Target, a DUF4352 domain-containing protein from Micrococcaceae: MASTSSEGAGTSSGSYKVAAWALPISEAGDKLGTVKGDSFSVDIYQVATDVASKDSMFVDKDTKENLLKKGDPVVYLNYVVTNTSSAEIPLSHSLITPNAKYTDWKYLGGMPSDSSSDGYKKHGLSSSGVKLKEKDPFVLKPGESFNIAENFAYTAGKETEIKVTMTPQGADGDLDHDKKETAETTVTLK

Starting minibinder, 64 residues: QIYAGELLKYFMDFAEELAEKYNLKFNPKIKDEDAEDLKEFLKEAFRKYGDPDEQEMLDKFLNQ

Co-folded model of the target and the binder:
């Protein structure tokens, strides 16, 4: 009989139907908003704040300053991605990938993260959306979800652009760039 | 012994090239030699600076 409670392998929450290949889903933290594409939606959670465990490997080319230093405040976001269409979405390892950037971020690339496996585990999160040794295609069935996390330098109250990209797998096993979807929204960190 | 260390070096060198494209510089003085943390760095670098094919290549390697 159907239940709202989570049970069995790969299921972490009663609110989401977890894809068979996906890691358990966390609903920890405060929901900041939802970004919607044509075939998917992403619920965005601010899960935790912490401090960077080490200096980032990236520095400003001119000033030589680390863009994220050990001890700097960081925020952990979790993105829960759901197939909102009526069709299966065959994904490759690139999945459906959100990236955050403050609206006043001045570099061309994204914001550096604290590269800490233990940091993600401490908060019940993962930077991967797929269980180890699962093989593509990762078919995301209608109504199914997975989650993936990100961390970056934290400033409370910052306006943050969340840009999400999906490039599904084609029949030949290569990414199908003709079916690429992008979506974005702005949220405000708490 | 397989050459996993050489593949990691290849991906680290590639991450440095990505950073240069975005007017950033890879700082080789980072002392963290933890393999799991190095994987986290590579995932970050390719997701934030790589194109989808580059990200796919790395993520396939890391999911082995």
């Amino acid at each position: 009989m159907a239940s709202t409670s989570s049970e069995g392998a790969g299921t972490s929450s009663g609110s989401y139907k977890v894809a068979a290949w996906a890691l358990p889903i966390s609903e920890a933290g405060d929901k900041l908003g939802t970004v919607k594409g044509d075939s998917f939606s992403v619920d965005i959670y601010q899960v935790a704040t912490d401090v960077a465990s080490k200096d980032s490997m990236f520095v400003d080319k001119d000033t030589k300053e680390n863009l994220l230093k050990k001890g700097d405040p960081v925020v952990y976001l979790n993105y829960v991605v759901t197939n909102t269409s009526s069709a299966e979405i065959p994904l490759s390892h690139s999945l459906i990938t959100p990236n955050a950037k403050y609206t006043d971020w001045k570099y061309l690339g994204g914001m550096p993260s604290d590269s800490s496996s233990d940091g993600y585990k401490k908060h019940g999160l993962s930077s991967s959306g797929v269980k180890l040794k699962e093989k593509d295609p990762f078919v995301l069935k209608p109504g199914e979800s997975f989650n993936i996390a990100e961390n970056f330098a934290y400033t409370a109250g910052k306006e943050t652009e969340i840009k999400v990209t999906m490039t599904p797998q084609g029949a030949d096993g290569d990414l199908d760039h003709d079916k690429k979807e992008t979506a974005e929204t702005t949220v405000t960190l708490k | 012994q397989i050459y996993a260390g050489e593949l990691l070096k290849y991906f680290m060198d590639f991450a440095e090239e990505l950073a240069e494209k975005y007017n950033l510089k890879f700082n080789p003085k980072i002392k963290d030699e933890d393999a799991e943390d190095l994987k986290e760095f590579l995932k970050e670098a390719f997701r934030k600076y790589g194109d989808p094919d580059e990200q796919e290549m790395l993520d396939k390697f890391l999911n082995q």

The site consists mostly of target loops, including those around M57, H93 and S113, alongside strand residues such as F58 and V59. All structures and binding outcomes here are computed rather than measured. Each step modifies the template, the best design so far, and is compared with it.

## Step 1

Problem: What follows from F to Y at position 41 and Y to L at position 49, both in binder helix 3?

Solution: Predicted affinity decreases, and the binder cannot be placed reliably. Both original rings rest on target F58. Adding a hydroxyl to one or removing the other may disturb this nonpolar cluster.

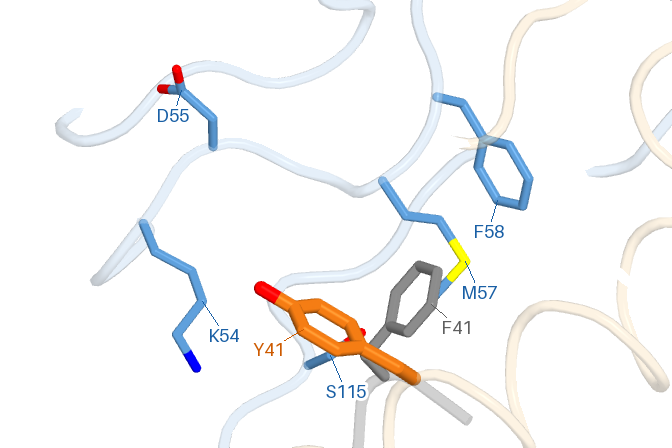
F to Y at position 41 near target M57 and F58, with the old side chain gray, the new one orange and target residues blue. Only one of the repeated predictions is pictured each time, with dashes for its possible hydrogen bonds; only those that persist from model to model count as bonds in the text.

## Step 2

Problem: How does K to L at position 48, in helix 3, fare?

Solution: It is predicted to be damaging, leaving the binding position uncertain. Binder K48 hydrogen-bonds to target S113 and the M111 backbone and forms a salt bridge with E150. Leucine's side chain can do none of this, which probably explains the loss.

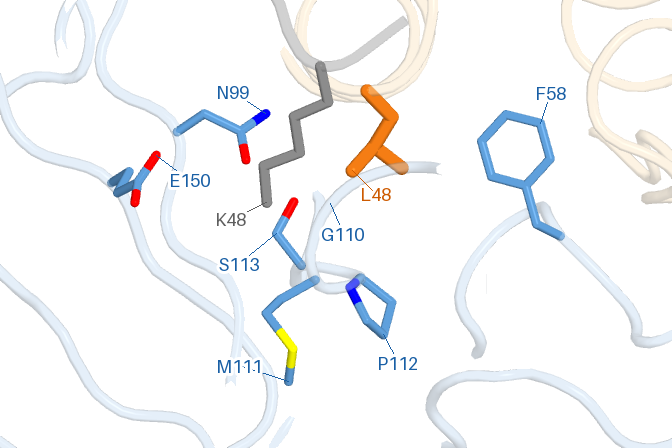
K to L at position 48, with target M111, S113 and E150.

## Step 3

Problem: What about M to K at position 12, in helix 1, with E to L at position 33, in a loop?

Solution: The modelled interface improves. Position 12 gives up its contact with target M57, while L33 makes one that glutamate lacked. Leucine plausibly suits the nonpolar methionine, though either substitution could be responsible. Both enter the template.

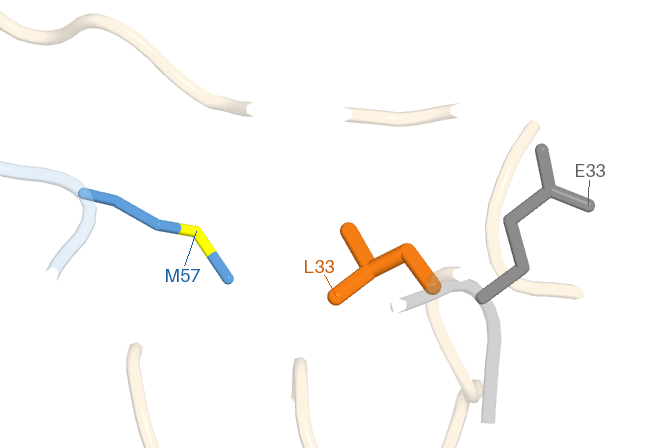
E to L at position 33, beside target M57.

## Step 4

Problem: What is the effect of L to A at position 24, in the binder's strand, with P to T at position 28, in helix 2?

Solution: The pair is expected to reduce affinity sharply. L24 nestles against target F58, L67 and Y107, whereas alanine only grazes the surface. Position 28 also loses contact with target M57, so both substitutions may cost nonpolar packing.

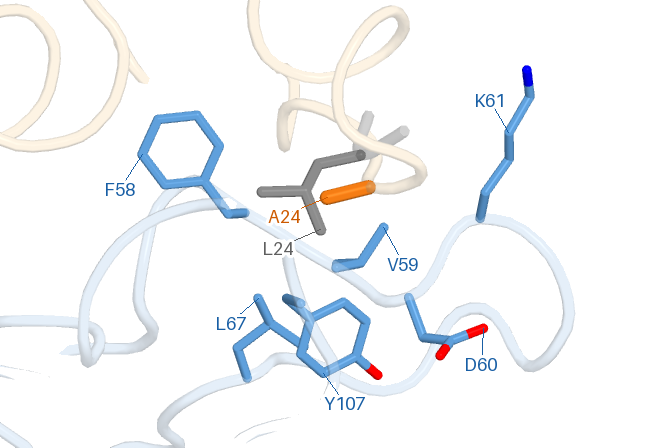
L to A at position 24, with target F58, L67 and Y107.

## Step 5

Problem: How does K to L at position 48 fare alongside Q to E at position 55, in helix 4?

Solution: Predicted affinity decreases steeply, and no reliable complex emerges. Leucine again removes the lysine's hydrogen-bonding group. Glutamate adds charge where Q55 bonds to target T97, but its share of the damage is unclear.

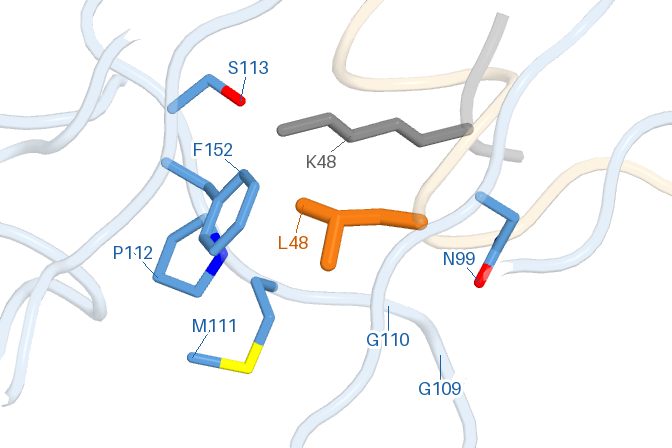
K to L at position 48, near target M111 and S113.

## Step 6

Problem: What follows from E to V at position 40, in helix 3, with P to D at position 52, in helix 4?

Solution: The modelled interface deteriorates badly. Valine keeps contact with target S115 and S117 but loses glutamate's packing against Y120 and hydrogen bond to S127. D52 gains a salt bridge with target K180, yet binder D53 loses its bond to H177. Either substitution could be at fault.

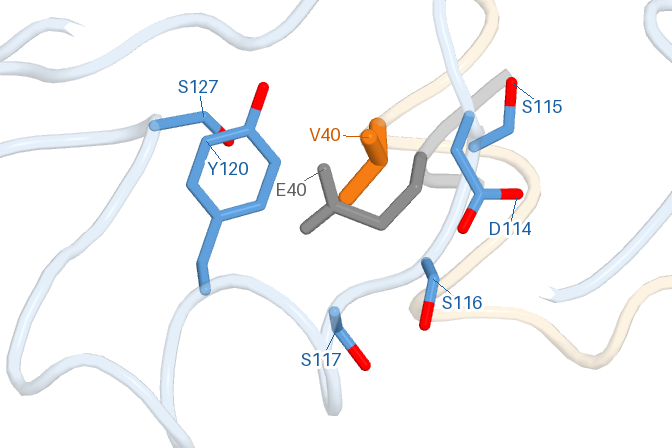
E to V at position 40, with target S115, S117, Y120 and S127.

## Step 7

Problem: What does E to D at position 56, in helix 4, do?

Solution: It is expected to enhance affinity. Aspartate keeps the hydrogen bonds to target S92 and the H93 backbone, adds bonds to S94, and no longer crowds the like-charged D136. The shorter acid seems to fit this loop better, and it joins the template.

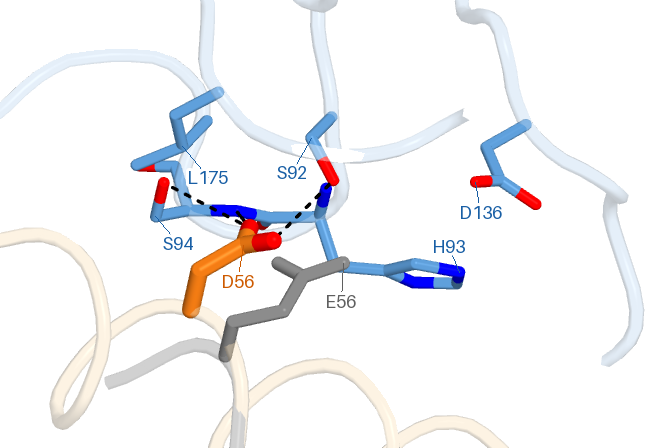
E to D at position 56, with target S92, H93, S94 and D136.

## Step 8

Problem: How do K to V at position 25 and F to L at position 26, both in the strand, fare?

Solution: Predicted affinity increases greatly. V25 keeps the backbone pairing with target V59, adds packing against it, and removes a positive charge near target K64. Valine also favors strands. L26 contacts target F58 as phenylalanine did. The credit cannot be divided, and both are carried forward.

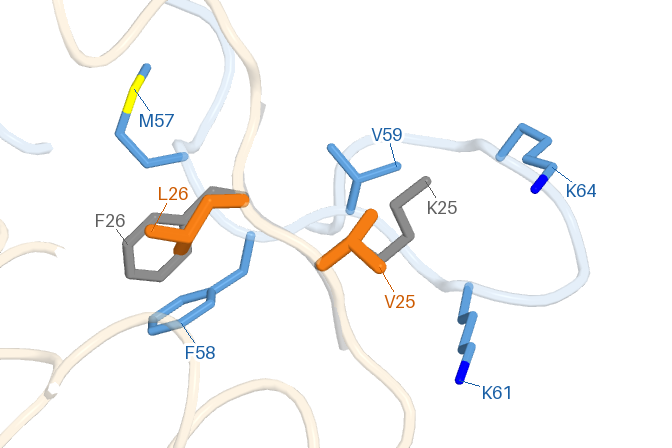
K to V at position 25 and F to L at position 26, with target F58, V59 and K64.

## Step 9

Problem: What about E to Q at position 40 with R to A at position 47, both in helix 3?

Solution: This is expected to hurt considerably. Q40 still bonds to target S127 but no longer lies against S115, S117 and Y120. Alanine loses arginine's bond to the S127 backbone, and binder K43 also lets go of S127. A weakened polar network is a likely cause.

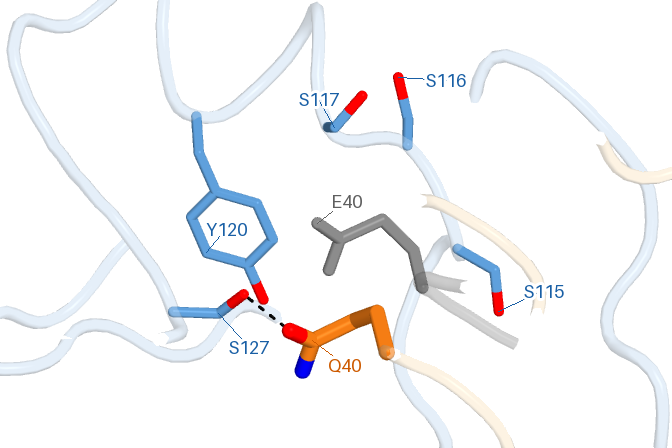
E to Q at position 40, with target S115, S117, Y120 and S127.

## Step 10

Problem: What is the effect of N to G at position 23, in the loop before the strand?

Solution: It is predicted to be tolerated, without gain, so the template stays. Glycine loses the hydrogen bond to target D62 but retains backbone pairing with K61, suggesting that the side chain is dispensable.

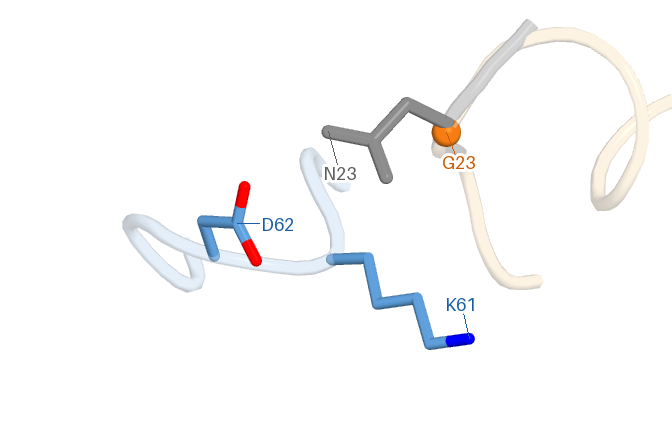
N to G at position 23, beside target K61 and D62.

## Step 11

Problem: How does D to F at position 59, in helix 4, fare?

Solution: Predicted affinity is essentially unchanged, and the substitution is not kept. The ring touches target H93, as aspartate did, while positions 56 and 59 both lose contact with S94. Those S94 contacts may therefore be replaceable.

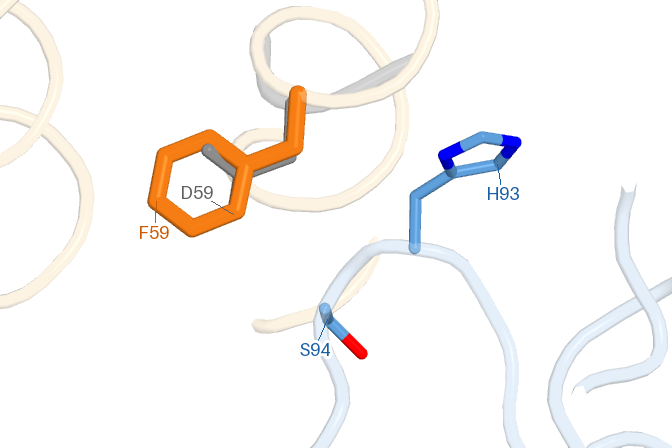
D to F at position 59, beside target H93 and S94.

## Step 12

Problem: What does Y to M at position 49, in helix 3, do?

Solution: It is predicted to be neutral, leaving the template as it is. Methionine loses tyrosine's contact with target G109 and bond to the G110 backbone, but still covers F58, which may be what matters here.

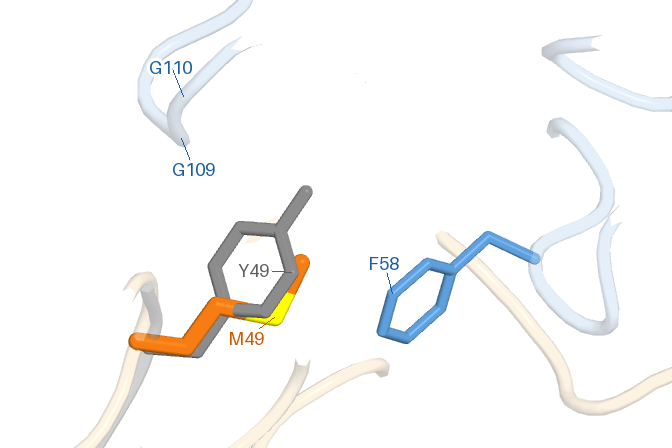
Y to M at position 49, with target F58, G109 and G110.

## Step 13

Problem: What follows from E to Y at position 20, in helix 1, with E to T at position 40?

Solution: The pair is predicted to be very damaging. Y20 loses the salt bridge to target K61, and T40 touches only S115. That bridge also disappears in step 10 at no apparent cost, casting suspicion on position 40 without isolating it.

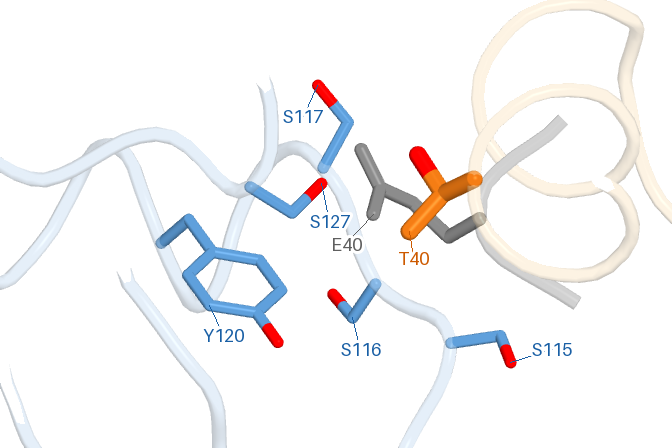
E to T at position 40, with target S115, S117, Y120 and S127.

## Step 14

Problem: What about E to D at position 40 with E to L at position 44, both in helix 3?

Solution: The modelled interface deteriorates markedly. D40 keeps the charge but reaches only target S115. L44 touches G110 in place of F58 and S113, losing a hydrogen bond to the S113 backbone. Both lost reach and lost polarity may contribute.

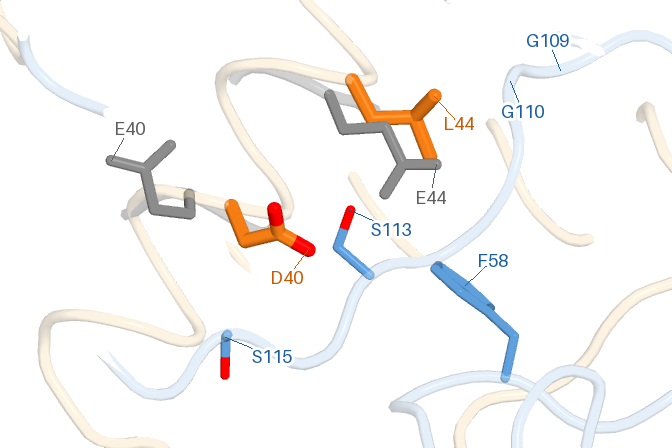
E to D at position 40 and E to L at position 44, near target F58, S113 and S115, with the old binder laid onto the new pose.

## Step 15

Problem: How does N to G at position 23 fare with I to Y at position 30, in helix 2?

Solution: The combination is expected to reduce affinity greatly. Since G23 alone is neutral, Y30 is the likely cause. It retains contact with target M57 and adds a bond to the D55 backbone, so its contacts do not explain the loss. Its bulk may shift neighboring residues.

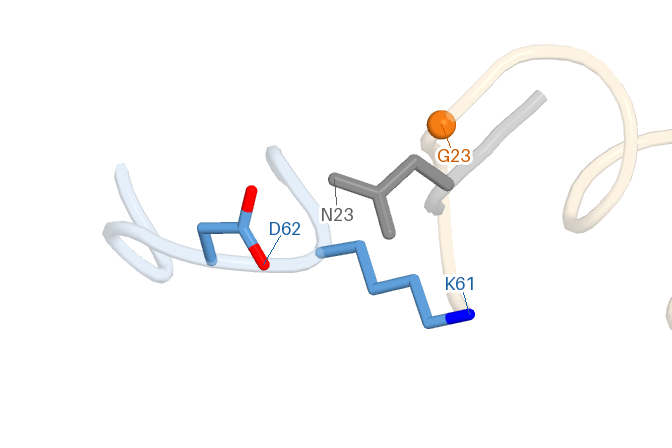
N to G at position 23, with target K61 and D62.

## Step 16

Problem: What is the effect of N to G at position 23 with D to N at position 59?

Solution: Both together are predicted to be tolerated, with no advantage, and neither is kept. G23 again pairs with the target K61 backbone, and N59 contacts H93 but not S94. Position 59 apparently needs no charge.

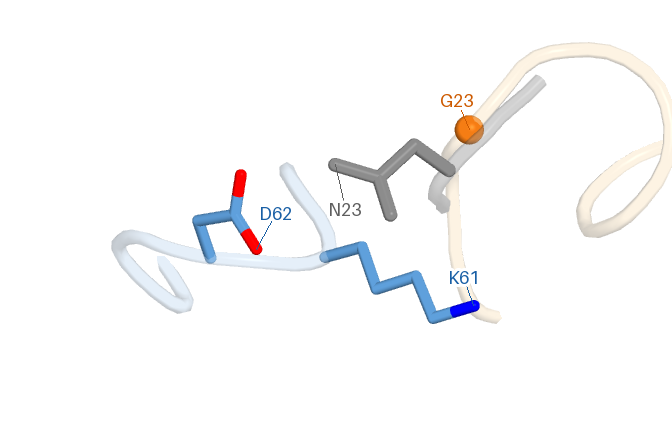
N to G at position 23, next to target K61 and D62.

## What the predictions favor

The best design comes from step 8 and carries K12, V25, L26, L33 and D56. Its modelled interface is confident and much improved over the start.

Final sequence: QIYAGELLKYFKDFAEELAEKYNLVLNPKIKDLDAEDLKEFLKEAFRKYGDPDEQDMLDKFLNQ

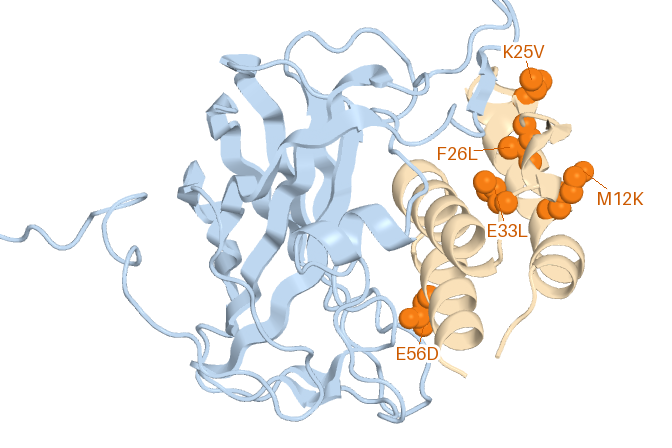
The final complex, with the target pale blue, the binder pale orange and side chains that differ from the start as orange spheres.

The predictions favor nonpolar cover for target M57 and F58, supplied by binder L24, L26, I30, L33, F41 and Y49, with methionine also acceptable at 49. Beside it, the binder's strand pairs with the target backbone, with uncharged V25 against V59.

The target's serine-rich stretches appear to want hydrogen-bonding partners: long polar side chains at binder E40, E44, R47 and K48, and a short acid at 56. Of these, only positions 48 and 56 are changed alone. Positions 23 and 59 look permissive.

The predictions argue against leucine at 48 and tyrosine at 30 and, from paired substitutions only, against trimming L24 or replacing E40.